Single substitutions in a nanobody modelled against an EF-hand domain-containing protein

Target, an EF-hand domain-containing protein from aphid secondary symbionts (possibly one domain of it): MIVIIYHLNAKNNINKLKGHNLSYNENTRQVIIDGCFVLTSFRQESLNCSLFQYLNKNRDRKLSYDELNDAVFKGRHVELNKVVDAMGFRGDLKRILFSFDTNSITFHPEKLNQVNNLIRLN

Starting nanobody (VHH): QVQLQESGGGLVQPGGSLRLSCAASGLTDSINAMGWFRQAPGKEREFVAMIDTAFGETDYADSVKGRFTISRDNGKNTVYLQMDSLKPEDTAVYYCAASRGNPDTFSDESKIDSWGQGTQVTVSS

Predicted complex (target, then binder):
């Protein structure tokens, strides 16, 4: 447990009311929160790395399973909820960063900018 | 909680083969990777092999590539390590390991959430 984050109490968090951000360092293959927390990292050319890179290049767009299969999975059987957890996105971060339909996923990291609370990181 | 139970260790001559098994029980739905580490006498525990649950991708330590094969059963709760062409330097206690995190960091021992008790593998003439 790296950081314990509570829901916003506006009176207690006025000096900490700022958005959070997610960045990705392509050289180190690291996902970084707020410029200093390495949330997760990927092996070179792993399928987790390929999936994240595809999602990151296609932010805010609904990506169907068929599109992801053509681009990343290449016929492997994959459960979309499971692969998000495997990339290292769990709990509150998963719910903020991703939206799921029956057979699609949307990656919207800009929504993290709108969260004023401290967030529990993995 | 996840409990891991290893089996299949033993004594074998150089060039021989053994197959280790590891069965996971408990809250297994959260497991994203399973695999094996080993610890030789007087040495640090080291990564051997990993298989992830999402894609079935595998990873191996360089010292065992081409000789060891990790696999997983259809029930997804048991992993196997087939060890062929065994050498005396493969002698160690082999530990099953499971991670709830990103499989790509499985080789980092600090990222492992659950450990088995270990099974001895001895390669001796």
């Amino acid at each position: 447990m790296i950081v314990i984050i509570y829901h916003l109490n506006a009176k207690n968090n006025i000096n900490k009311l700022k958005g959070h951000n997610l960045s990705y360092n392509e050289n180190t293959r690291q996902v970084i929160i707020d410029g200093c927390f390495v949330l997760t990292s990927f092996r070179q050319e792993s399928l987790n790395c390929s999936l994240f890179q595809y999602l990151n290049k296609n932010r805010d767009r609904k990506l169907s399973y068929d599109e992801l299969n053509d681009a990343v999975f290449k016929g492997r059987h994959v459960e979309l909820n499971k692969v998000v957890d495997a990339m290292g996105f769990r709990g509150d971060l998963k719910r903020i960063l991703f939206s799921f339909d029956t057979n699609s996923i949307t990656f919207h990291p800009e929504k993290l900018n709108q969260v004023n609370n401290l967030i529990r990181l993995n | 909680q996840v409990q891991l139970q290893e089996s299949g260790g033993g004594l074998v001559q150089p060039g021989g083969s053994l197959r280790l098994s590891c069965a996971a029980s408990g809250l297994t739905d959260s497991i994203n990777a399973m695999g094996w580490f080993r610890q030789a006498p007087g040495k640090e525990r080291e990564f051997v092999a990993m298989i992830d649950t999402a894609f079935g991708e595998t990873d191996y330590a360089d010292s065992v590539k081409g000789r060891f094969t990790i696999s997983r059963d259809n029930g997804k709760n048991t992993v196997y390590l087939q060890m062929d062409s065994l050498k005396p330097e493969d002698t160690a206690v082999y530990y099953c390991a499971a991670s709830r995190g990103n499989p790509d960091t499985f080789s980092d021992e600090s990222k492992i959430d659950s450990w088995g008790q270990g099974t001895q593998v001895t390669v001796s003439s």

The site on the target comprises a strand (T40 to F42), the loop after it (R43 to S46), helical residues including L47, N48, F73 and K82 to M87, and loops bearing R76, V78 and R90. Residues are numbered sequentially along each chain, not by an antibody scheme. All structures and binding effects are computed from models of the interface, and none is measured.

At the start, the nanobody's CDR1 hydrogen-bonds to target K82, CDR2 lies against the surface around R43, L47 and V78, and CDR3 reaches the strand, its adjoining loop and R90. Each design makes one substitution in the nanobody and is compared with the reference, the best design so far, which is initially the starting sequence.

D104I, in CDR3, is predicted to bind far worse. The aspartate packs against target F42 and R43, forms a salt bridge with R43, and hydrogen-bonds to the R43 backbone and to S46. Isoleucine can make none of these polar interactions, which probably explains why the variant cannot be placed reliably on the target.

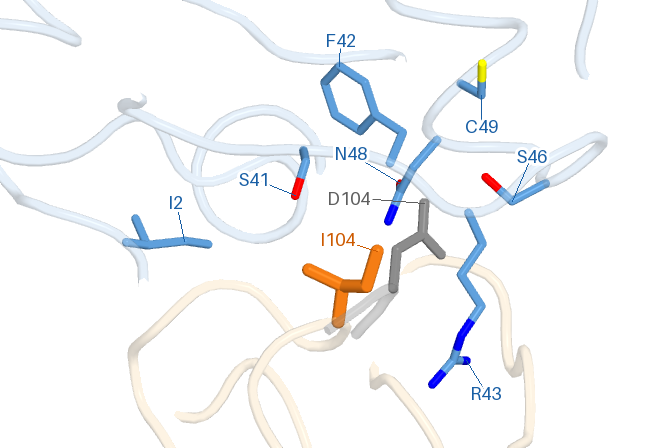
D104I near target F42, R43 and S46, with the old side chain gray, the new one orange and target residues blue. Here and below, any dashes link polar atoms that lie close in one sampled model; the description keeps to bonds found in a majority of the models.

T105R, at the next position, ranks about level with the reference. Threonine only grazes target S41, and arginine does no more. The added length and charge appear to find no partner, and T105 is retained.

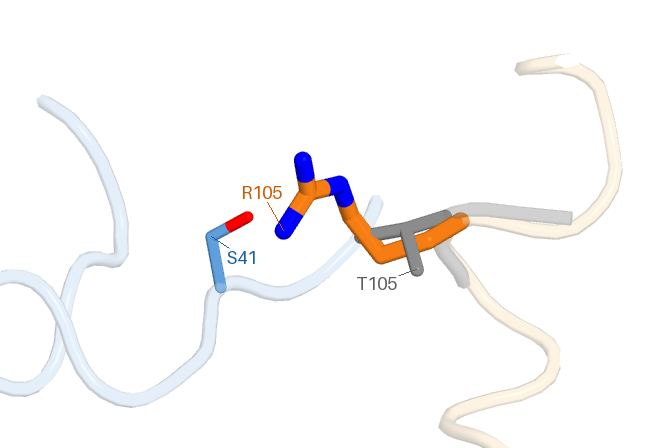
T105R beside target S41.

For G56D, in CDR2, the predicted effect is positive. Neither residue keeps a steady contact with the target, so direct contacts do not explain the gain. Aspartate might restrict the loop's flexibility or complement the site's basic residues from a distance, but both ideas are conjecture. This design becomes the reference.

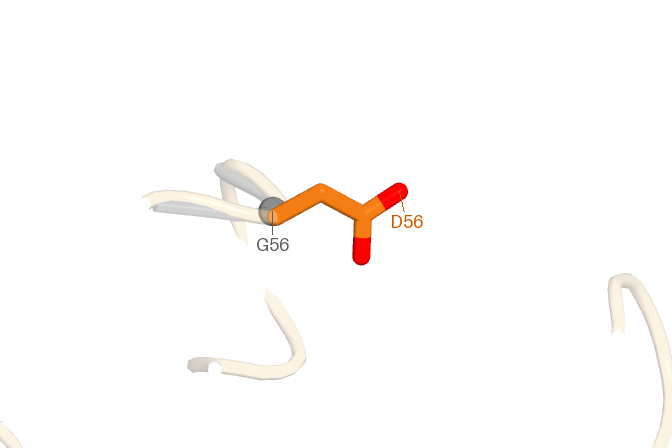
G56D, with no target residue close enough to be drawn.

F55R is predicted to destabilize the complex severely. The phenylalanine, also in CDR2, rests on a largely hydrophobic patch formed by target L47, N48, F73, R76, V78 and V83. Arginine keeps the packing on L47 and hydrogen-bonds to N48 but loses the rest. Elsewhere, nanobody E57 gains a salt bridge to target R76 while ceasing to pack on L47, and nanobody N102 gains contacts with target A86 and M87. These do not compensate, perhaps because a positive charge is costly on a nonpolar surface bordered by R76.

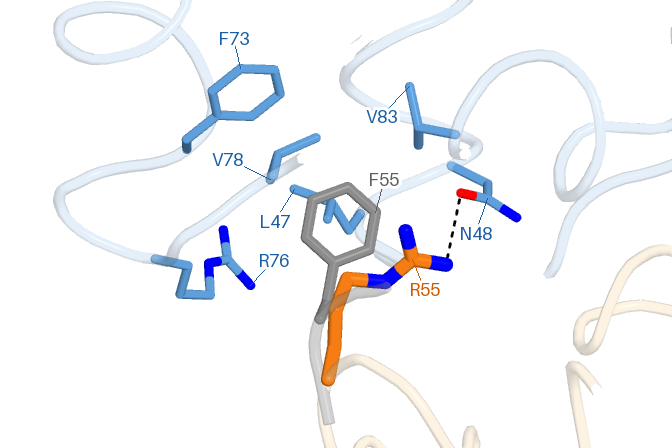
F55R among target L47, N48, F73, R76, V78 and V83.

N102Y, in CDR3, ranks far worse. The asparagine hydrogen-bonds to target T40, N48 and the backbone of S41, linking the loop to both the strand and a helix. With tyrosine, the binding pose is uncertain. A large ring probably cannot reproduce the geometry of the compact amide.

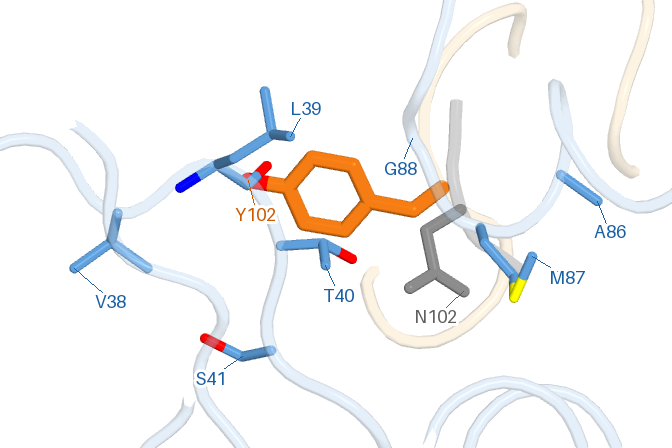
N102Y near target T40, S41, A86 and M87.

D104G has a strongly negative predicted effect. Removing the side chain removes the carboxylate that engages target R43 and S46, and no dependable pose emerges. Since glycine adds no bulk, crowding alone is unlikely to account for the sensitivity of this position.

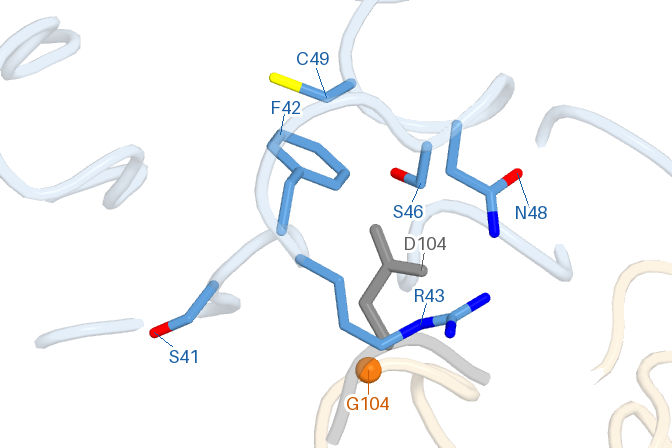
D104G near target F42, R43 and S46.

With D59E, in CDR2, the nanobody is predicted to bind worse. In the reference, D59 packs against target R43 and forms a salt bridge with it, and glutamate does both as well. The contacts therefore leave the decline unexplained, although the longer side chain may be harder to hold in place.

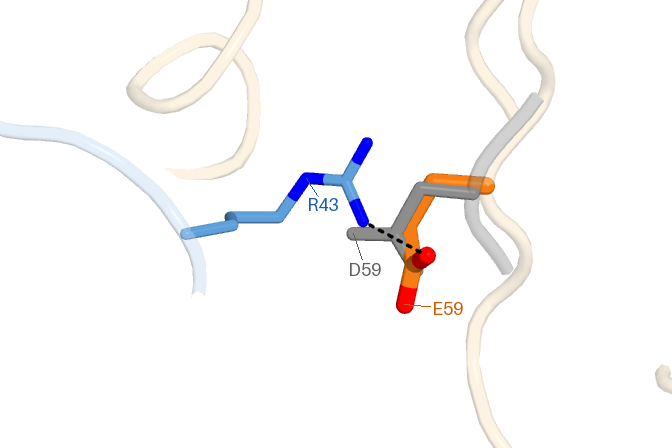
D59E beside target R43.

F55Y leaves predicted binding essentially unchanged. Tyrosine still lies on target L47, F73, R76, V78 and V83, giving up only the packing on N48. The patch seems to accommodate the hydroxyl without rewarding it, and F55 stays in the reference.

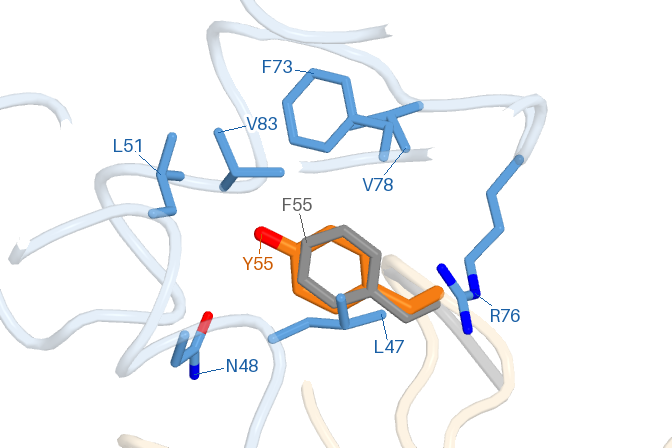
F55Y among target L47, N48, F73, R76, V78 and V83.

N102D is predicted to bind much worse. Aspartate is nearly the same shape as asparagine, yet the hydrogen bonds to target T40, S41 and N48 give way to an unresolved pose. The carboxylate cannot donate a hydrogen bond and carries a charge into a neutral polar site. Taken with N102Y, this suggests that the position needs the amide's chemistry and that suitable size is not enough.

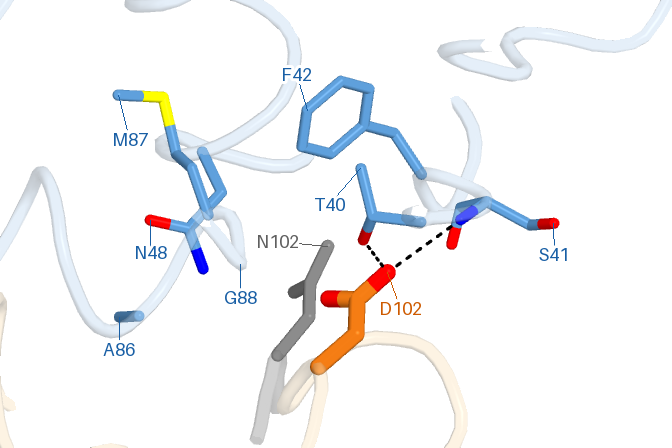
N102D near target T40, S41 and N48.

The predicted effect of R100K, in CDR3, is neutral. Arginine hydrogen-bonds to target R90 through its own backbone, while its positive charge sits close to that of R90. Lysine preserves the backbone bond without the close approach of like charges. The lack of a gain suggests that the repulsion is minor, and R100 is kept.

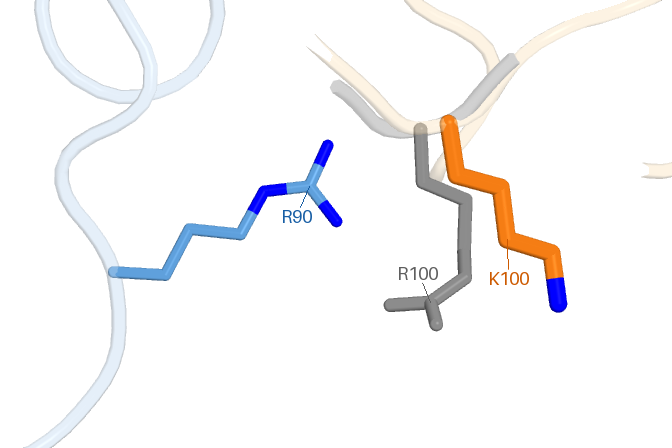
R100K beside target R90.

D104Y ranks far below the reference. Tyrosine offers a hydroxyl and a broad packing surface, but no charge to replace the aspartate's salt bridge to target R43, and its pose is unreliable. Aliphatic, minimal and aromatic replacements have thus all fared poorly, pointing to the carboxylate's network with R43 and S46 as an anchor.

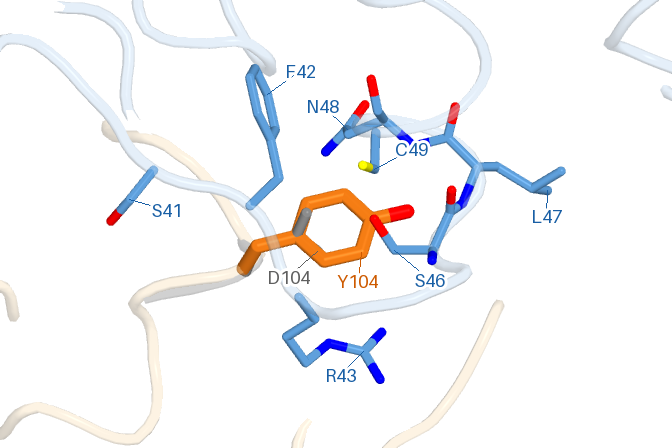
D104Y laid onto the pose of the reference, near target F42, R43 and S46.

N32K, in CDR1, is predicted to destabilize the complex greatly. In the current reference the asparagine packs on target A86, whereas lysine packs on D85 without forming a salt bridge. That shift alone does not explain so large a loss. The new positive charge may be unfavorable near target K82 and R90.

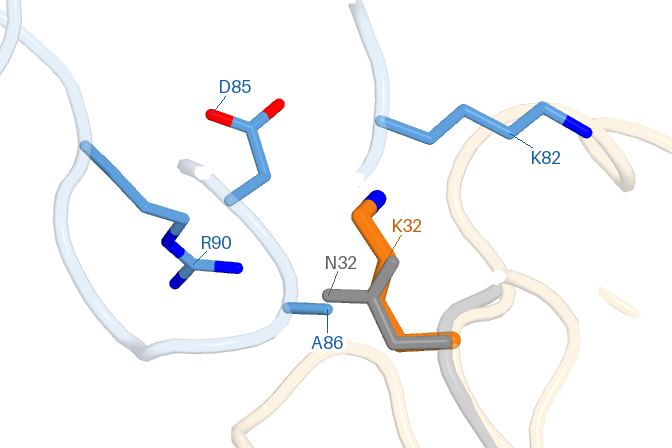
N32K near target K82, D85, A86 and R90.

A54V, in CDR2, is predicted to bind better. Alanine makes only glancing contact with target H77, V78 and V83, while valine packs on A86. Although the neighboring nanobody F55 loses its packing on V83, the branched side chain plausibly fills nonpolar space against the helix. V54 joins D56 in the new reference.

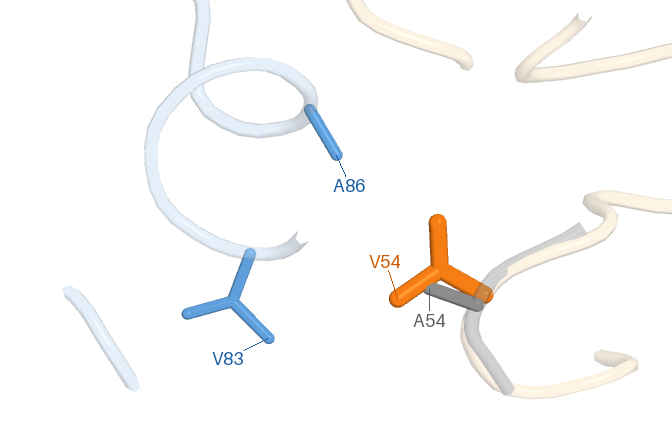
A54V beside target V83 and A86.

For E57L, in the same loop, the predicted effect is strongly negative. Glutamate packs on target S46 and L47 and hydrogen-bonds to the L47 backbone, and the leucine variant has no well-defined pose. Leucine could supply packing, so the likelier cause is loss of the backbone hydrogen bond and of a negative charge near target R43.

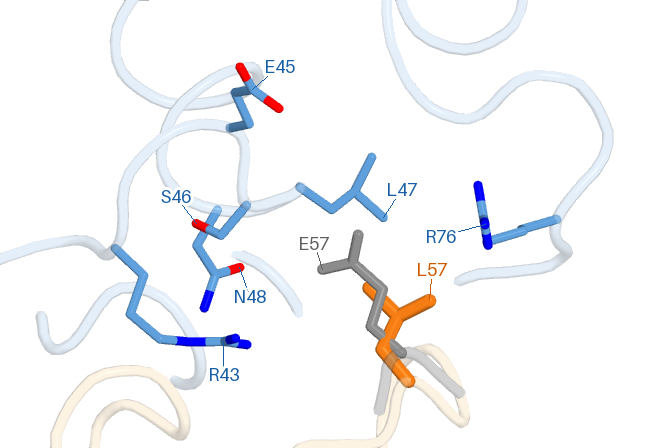
E57L near target R43, S46, L47 and R76.

N32L is predicted to stabilize the complex. Packing moves from target A86 to D85, just as it did with lysine, but leucine brings no charge. The contrast suggests that this position favors nonpolar contact with the helix, though the two substitutions were made in different references. L32 is carried forward with V54 and D56.

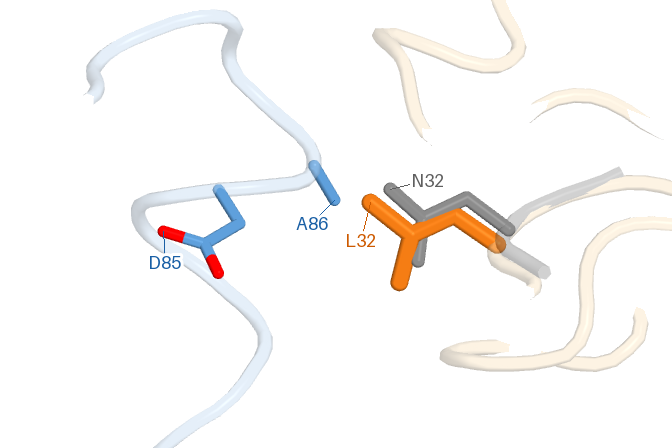
N32L beside target D85 and A86.

F55N ranks about the same as the reference. Asparagine keeps the packing on target L47 and the hydrogen bond from its own backbone to R76, but loses the packing on N48, F73 and V78. Nanobody D52 now hydrogen-bonds to target N48 while nanobody N102 no longer does, and nanobody V54 gains packing and a backbone-to-backbone hydrogen bond with target E79. This rearrangement may offset the missing ring. An aromatic residue is therefore not strictly required, which makes charge the more plausible problem in F55R. The reference keeps F55.

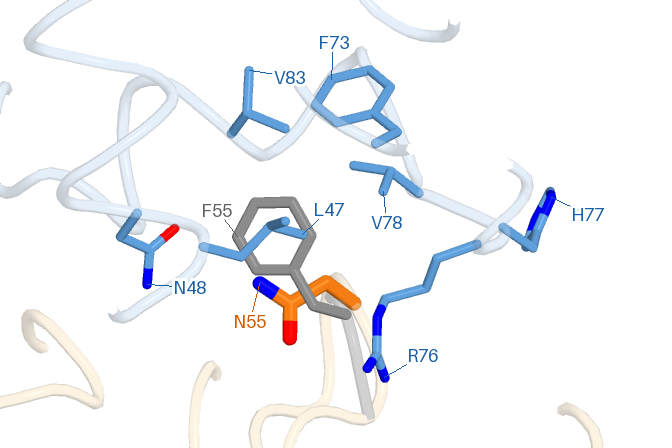
F55N among target L47, N48, F73, R76 and V78.

The best design overall is N32L+A54V+G56D. It ranks far better than the starting nanobody, and its interface is predicted with confidence.

Final nanobody: QVQLQESGGGLVQPGGSLRLSCAASGLTDSILAMGWFRQAPGKEREFVAMIDTVFDETDYADSVKGRFTISRDNGKNTVYLQMDSLKPEDTAVYYCAASRGNPDTFSDESKIDSWGQGTQVTVSS

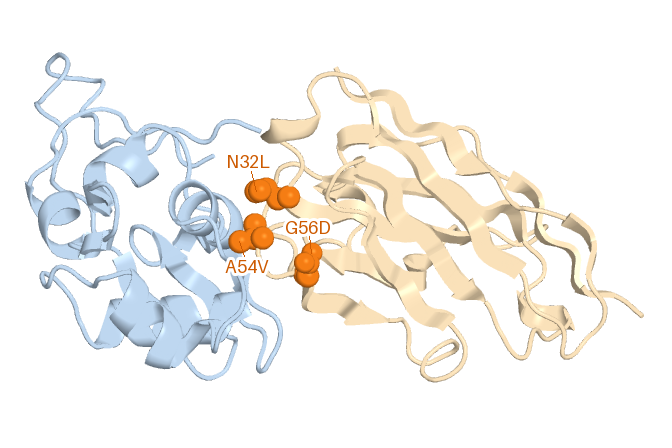
The final complex, with the target pale blue, the nanobody pale orange and the side chains that differ from the start as orange spheres.

The predictions favor a binder anchored by polar contacts to the target's strand and the loop that follows. Nanobody D104 supplies a carboxylate for target R43 and S46, and N102 supplies a neutral amide for T40, S41 and N48. Nanobody E57 binds the target's L47 backbone and, with D59, forms salt bridges to R43. Aspartate is preferred to glutamate at position 59, and to glycine at position 56 despite making no steady contact.

Around this core, the predictions favor uncharged packing: nanobody V54 against target V83 and A86, L32 against D85, and phenylalanine or tyrosine at position 55 against L47, F73 and V78, where asparagine is also tolerated in a rearranged interface. Nanobody positions 100 and 105 are indifferent to the substitutions tried. The changes to avoid are positive charge at position 32 or 55, loss of the carboxylate at 57 or 104, and a bulky or acidic side chain at 102.